# Designing a minibinder against a Staphylococcaceae NUDIX hydrolase

The target was a NUDIX hydrolase from Staphylococcaceae.

Target sequence: MNEIKVVYGLVKNENGEILSVHNIKHNTWSLPSGAVEKNESLKDAVIREFFEETGFDIEVENIVAINEGKILNHNNHALFITFSCKIVGGTLTNNSPEEISEIKWIKSSEIDNYIKYYQSNIIELFNNKADYFYEGEFEI

Starting minibinder sequence: DNVDVEVNLEQKGDKVYVNIAINKDGDETMRSYIEPAPEPDMSDEAMEALRQKIKEETKEEVLQ

Predicted structure:
Amino acid sequence: MNEIKVVYGLVKNENGEILSVHNIKHNTWSLPSGAVEKNESLKDAVIREFFEETGFDIEVENIVAINEGKILNHNNHALFITFSCKIVGGTLTNNSPEEISEIKWIKSSEIDNYIKYYQSNIIELFNNKADYFYEGEFEI
Amino acid sequence: DNVDVEVNLEQKGDKVYVNIAINKDGDETMRSYIEPAPEPDMSDEAMEALRQKIKEETKEEVLQ
């Protein structure tokens, strides 16, 4: 079974809206997200994917959720890491138009109609905080 | 009830890349898709006509 890591960027604006994207292949809505590449840190992966899918530059704050599952029909053991993030630059742009068909700020009152894979309302994830540290490369 | 629609088109070969920025009462959306180009080398006038058509169709849909 392949081991994969998928990172998600959770961004809320001042109106409580969540930046969301529509994936063409799966016909599903999600947070901006993608698989972590070989030798890539979780932080760098979420910054890269967020920019590719939305055009925004982000700063990563903390982990708000970790989900784990075995996707049997894909033969993948997946770890899903959701980060709380904030926009620090860029402009709304789709740099992945063959993968993403829509980018939308979705009201917190409506978000559960779009994104259904968290067990609780996605806005409640902002109540969670686990520190993330990238320790770099080193020898012991 | 404020709706602003901006449409950006770019022809790359036989395809037109369509990006539609929608602002409805401060709520931002971007839609993106790729269509076959109607012509292999579209004139500026044909591109502007296509842009306006998409803009009006999008605005009409959003206001429904």

All structures and binding effects described here were predicted by computation, not measured in a laboratory.

## The binder's third strand

The first candidate changed M to L at position 30. The binder's M30 lay against the target's L92 and I103 and shared a backbone hydrogen bond with I103. In this variant, predicted recognition of the target was about equal to that of the starting design, which remained the incumbent, or best design so far. The leucine kept those contacts and also reached the target's T93. One hydrophobic side chain apparently stood in for another.

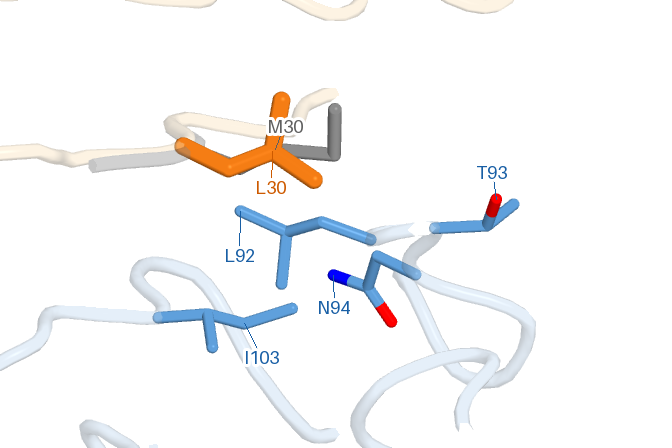
M to L at position 30 beside L92, T93, N94 and I103, with the old side chain gray, the new one orange and the target's residues blue. Throughout, dashed lines are the polar contacts of just the one model drawn; a bond that most other predictions lack is treated as absent in the text.

Next came R to I at position 31, where the arginine rested on the target's E102 and formed a salt bridge with it. Once this replacement was introduced, the modelled interaction persisted essentially unaltered, and the incumbent stayed. Isoleucine still touched E102 without a charge, suggesting that the salt bridge added little.

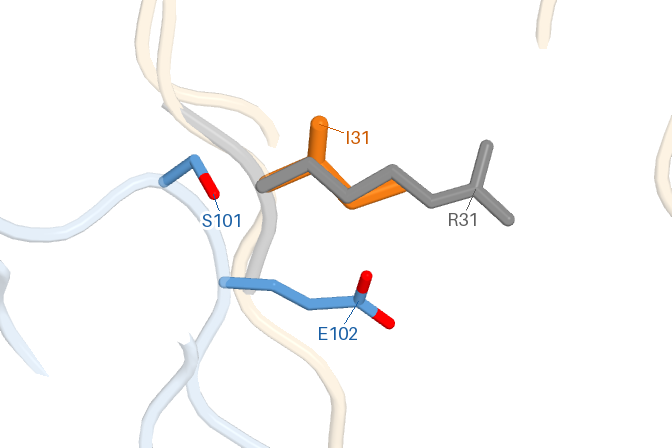
R to I at position 31, with the target's S101 and E102.

The following candidate combined E to I at position 28 with R to E at position 31. The binder's E28 only grazed the target's L92, I103, K104 and W105, while R31 paired with E102. Once both replacements were made, the predicted interaction was undermined, and the pair was dropped. No reliable binding arrangement emerged. Repulsion from E102 was plausible, but this candidate could not separate the two changes.

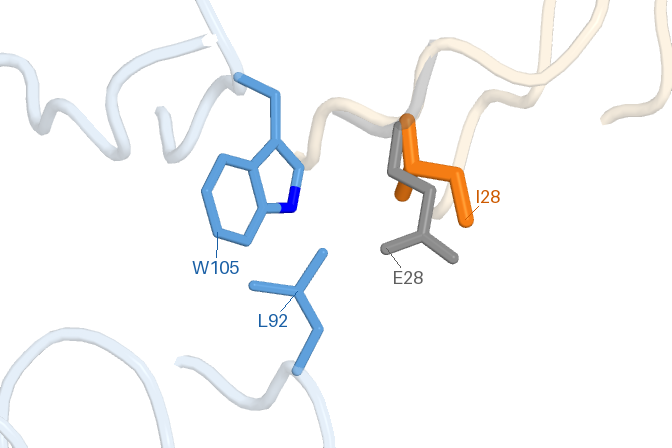
E to I at position 28 near the target's L92 and W105, with the variant laid onto the earlier design's pose.

E to I at position 28 was then tried alone, replacing the same lightly touching glutamate. This variant's affinity was estimated to be lower than the incumbent's, and it was set aside. Its placement was again uncertain, so the isoleucine was enough to cause a loss. The glutamate's faint contacts did not explain why.

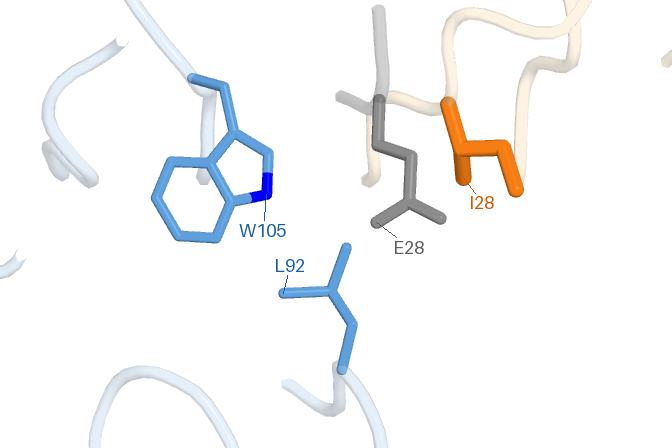
E to I at position 28, with the target's L92 and W105.

Another candidate changed T to S at position 29, where the threonine leaned on the target's E102. The replacement improved predicted affinity, and this candidate became the incumbent. Serine lay against the target's K104 instead, and the binder's M30 gained contact with the target's N94. Removing a methyl group may have let the strand settle differently.

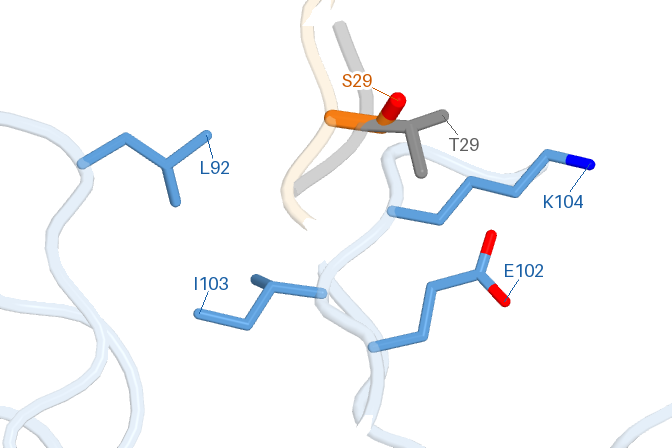
T to S at position 29, with the target's L92, E102, I103 and K104.

On this background came M to I at position 30. The methionine now touched the target's L92, T93, N94 and I103. In short, the replacement pushed predicted binding upward and was carried forward. Isoleucine kept L92, I103 and the backbone hydrogen bond but gave up T93 and N94. The binder's E28 and S32 also lost packing against L92 and N94, respectively. Contacts therefore did not explain the gain. Unlike methionine and leucine, isoleucine branches at its beta carbon, which favors strands and may have steadied this one.

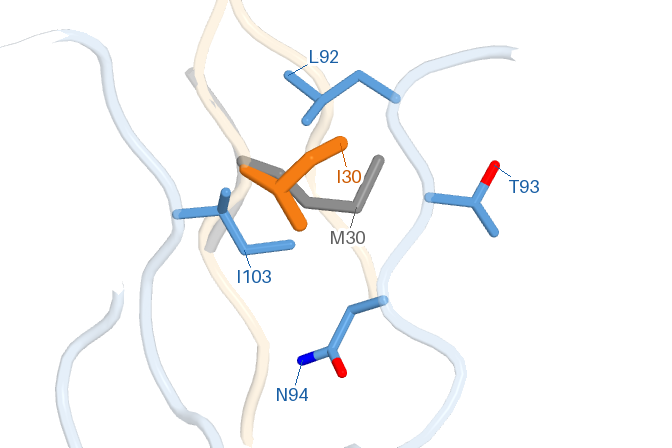
M to I at position 30, with the target's L92, T93, N94 and I103.

## Facing the target's loop

The next replacement was S to G at position 32. The serine hydrogen-bonded to the target's N94, and its backbone bonded to that of the target's S101. In the glycine variant, predicted recognition was far poorer than in the incumbent, which stayed. The binder could not be placed with confidence. Glycine has no hydroxyl to offer N94, and its flexibility probably loosened the strand.

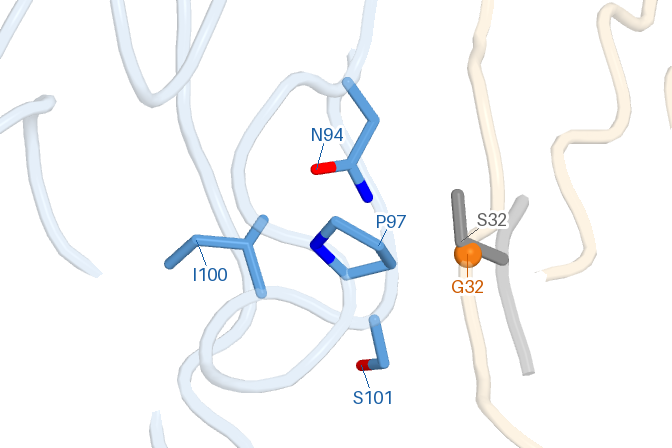
S to G at position 32, with the target's N94, P97, I100 and S101.

On the binder's second strand, a candidate changed Y to F at position 17. In the incumbent, this tyrosine lay against the target's P97 and hydrogen-bonded to its E98. Once phenylalanine was introduced, the modelled interaction weakened, so tyrosine was retained. The ring still met P97, but the hydrogen bond was gone. As the two residues differ only by a hydroxyl, that bond was the likely cause.

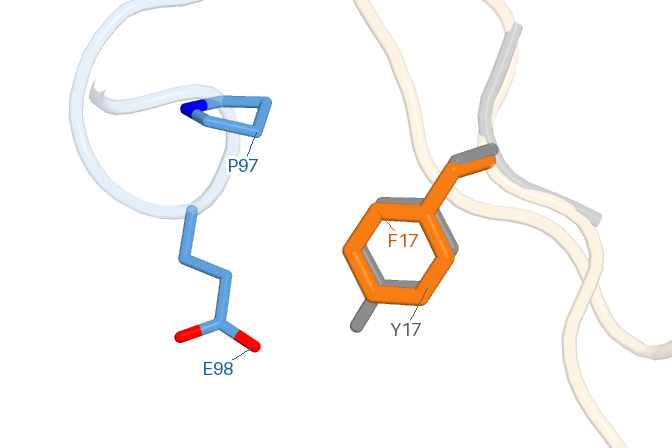
Y to F at position 17, with the target's P97 and E98.

N to V at position 19 was then paired with S to L at position 32. The binder's N19 just brushed the target's N94, while S32 bonded to N94 and S101. Once these replacements were made, the predicted interaction was severely undermined, and neither was kept. No dependable complex was obtained. Both put hydrocarbon beside the polar N94, a plausibly poor match, although their shares of the loss were unknown.

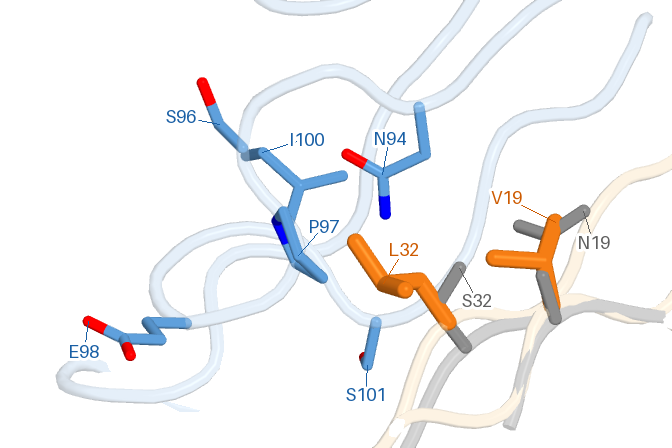
N to V at position 19 and S to L at position 32 near the target's N94, P97 and S101, with the variant laid onto the earlier design's pose.

## Across the second and third strands

The next candidate changed I to G at position 30, where isoleucine sat against the target's L92 and I103 and bonded to the I103 backbone. Its affinity was estimated to be far lower than the incumbent's, and it was discarded. The model found no convincing placement. Glycine presumably sacrificed both the hydrophobic contact and the strand's stiffness.

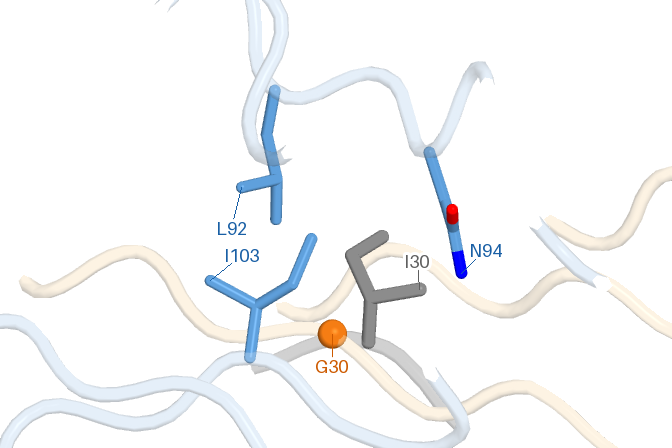
I to G at position 30, with the target's L92, N94 and I103.

Y to F at position 17 was then combined with S to G at position 29. The tyrosine engaged the target's P97 and E98, and the serine touched its K104. Together the replacements greatly weakened predicted affinity, leaving the incumbent in place. F17 left P97 and only skimmed E98, while G29 made faint contact with L92, I103 and K104. The binder's E28 and I30 gained contact with the target's L92 and T93, respectively. The loss exceeded that with phenylalanine alone, suggesting that glycine added harm, perhaps by loosening the strand.

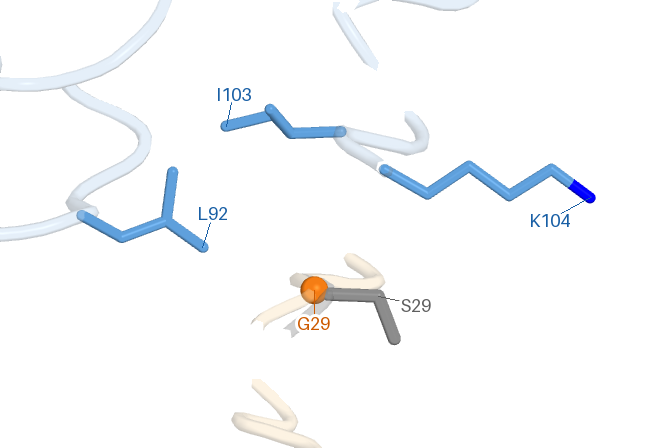
S to G at position 29, with the target's L92, I103 and K104.

Another candidate joined N to Q at position 19 with D to N at position 27. The binder's N19 scarcely reached the target's N94, and its D27 sat near the like-charged E17 of the target. Overall, the pair pushed predicted binding upward, giving a new incumbent. The longer Q19 lay against N94 and hydrogen-bonded to its backbone, while the neutral N27 hydrogen-bonded to E17. Either the added reach or the relief of repulsion could have helped, and neither was tested alone.

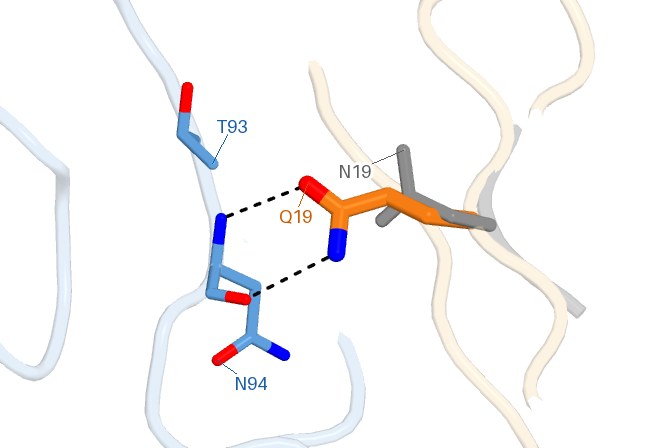
N to Q at position 19, with the target's T93 and N94.

## Around the target's N94, L92 and E102

S to Y at position 32 replaced the serine that bonded to the target's N94 and S101. In this variant, predicted recognition was far poorer than in the incumbent, and serine stayed. No trustworthy arrangement was found. Tyrosine also has a hydroxyl, but its large ring probably could not fit or hold that group where serine did.

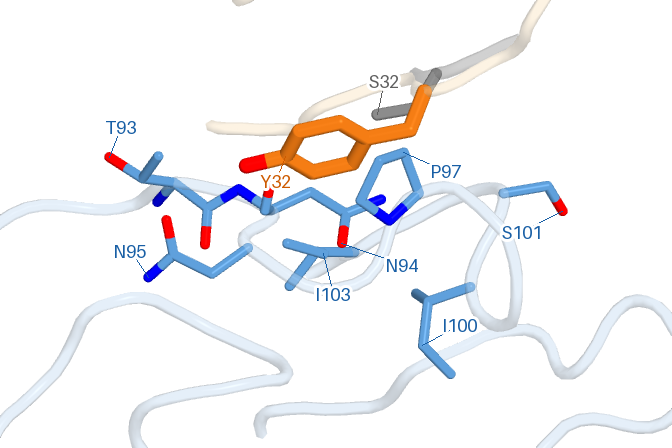
S to Y at position 32 near the target's N94, P97, I100 and S101, with the variant laid onto the earlier design's pose.

Next was Q to K at position 19, where glutamine lay along the target's N94 and bonded to its backbone. Once lysine was introduced, the modelled interaction weakened sharply, and the candidate was dropped. Its position on the target was unresolved. A longer, charged side chain apparently could not stand in for the neutral amide.

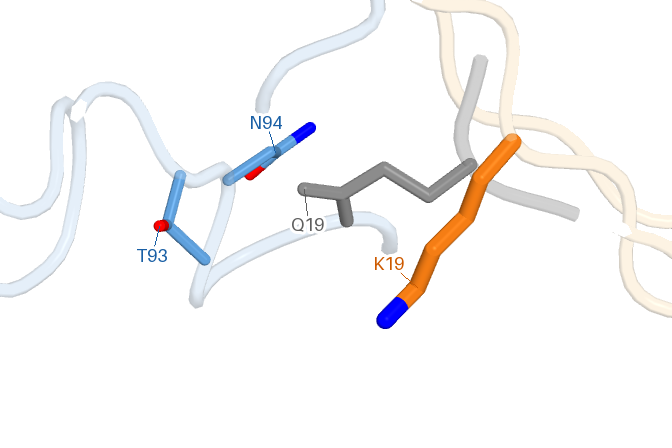
Q to K at position 19, with the target's T93 and N94.

A further candidate changed E to H at position 28, where glutamate lightly touched the target's L92 and W105. Once this replacement was made, the predicted interaction was preserved at about the incumbent's level, and glutamate was kept. Histidine grazed the same residues and K104, suggesting that this peripheral position needed no negative charge.

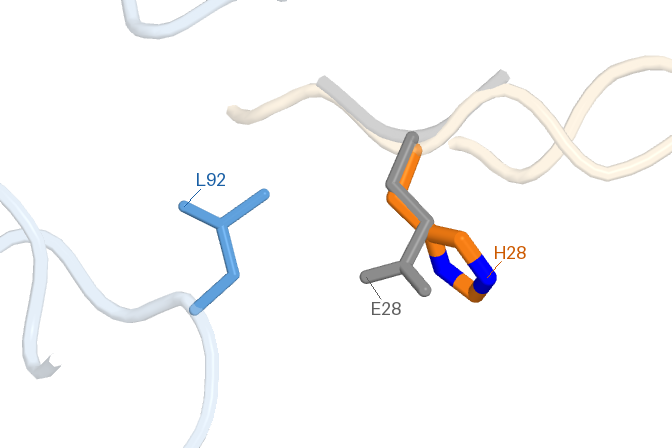
E to H at position 28, with the target's L92.

R to E at position 31 was then tried alone. In this incumbent, the arginine rested on the target's E102 without a salt bridge. The variant's affinity was estimated to be lower than the incumbent's, so arginine stayed. Glutamate still touched E102, bringing like charges together. Since uncharged isoleucine had been tolerated earlier, repulsion was a likelier cause than loss of the positive charge.

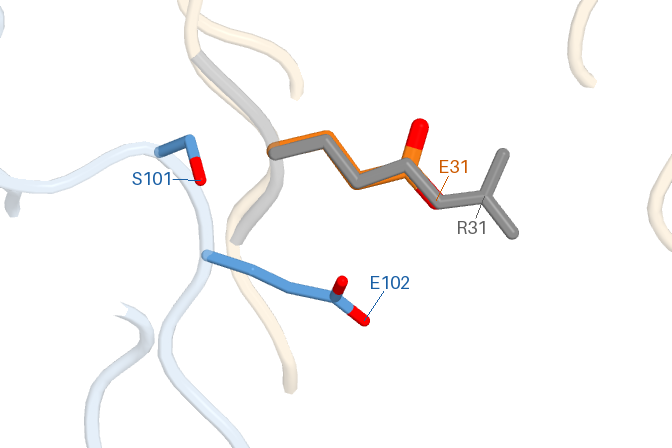
R to E at position 31, with the target's S101 and E102.

Q to L at position 19 again replaced the glutamine bonded to the backbone of the target's N94. This greatly weakened predicted affinity, and the incumbent stood. The complex could not be modelled reliably. Leucine is similar in bulk, but its side chain cannot hydrogen-bond, which pointed to the amide as the useful feature.

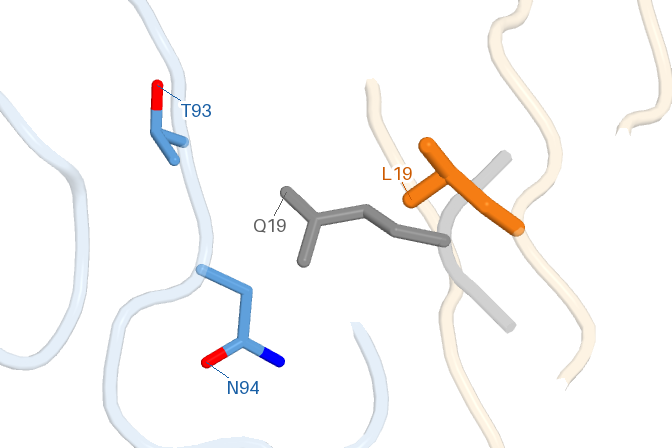
Q to L at position 19, with the target's T93 and N94.

E to D at position 28 shortened the side chain that brushed the target's L92 and W105. In essence, it moved predicted binding neither up nor down and was not adopted. Aspartate made only faint contact with those residues and K104. With histidine tolerated and isoleucine not, the position seemed to prefer polar residues, although the contacts did not show why.

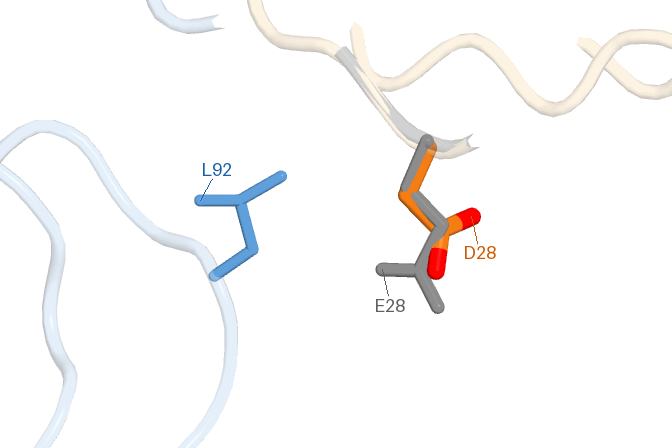
E to D at position 28, with the target's L92.

## The complete interface

The best design carried N to Q at position 19, D to N at position 27, T to S at position 29 and M to I at position 30. Its predicted binding was far better than the starting design's, and its interface was modelled with confidence.

Final sequence: DNVDVEVNLEQKGDKVYVQIAINKDGNESIRSYIEPAPEPDMSDEAMEALRQKIKEETKEEVLQ

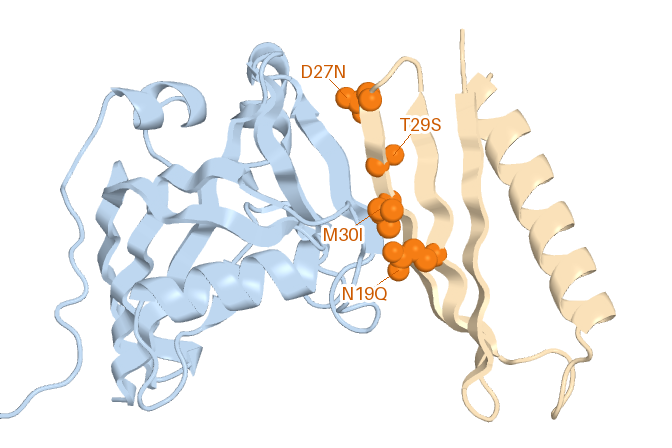
The whole final complex, with the target pale blue, the binder pale orange and the side chains that differ from the start as orange spheres.

The predictions favored a binder strand paired with the target's edge through backbone hydrogen bonds, from binder position 30 to I103 and from position 32 to S101. Position 30 needed a hydrophobic side chain against L92 and I103, with isoleucine the best tried. Position 32 was best left as a small serine bonding to N94. The target's loop also favored the binder's Q19, with its amide at the N94 backbone, and Y17, with its ring on P97 and hydroxyl at E98. The binder's I34 touched P97 and E98 but was never varied.

Neutral N27 beside the target's E17 was favored, though only tested together with Q19. Serine was preferred at position 29, even though its K104 contact was not evident in the final model. Position 31 accepted arginine or isoleucine, and position 28 accepted each polar residue tried. The predictions argued against glycine in the pairing strand, bulk at position 32, lysine or leucine at position 19, phenylalanine at position 17, isoleucine at position 28, and a negative charge facing the target's E102.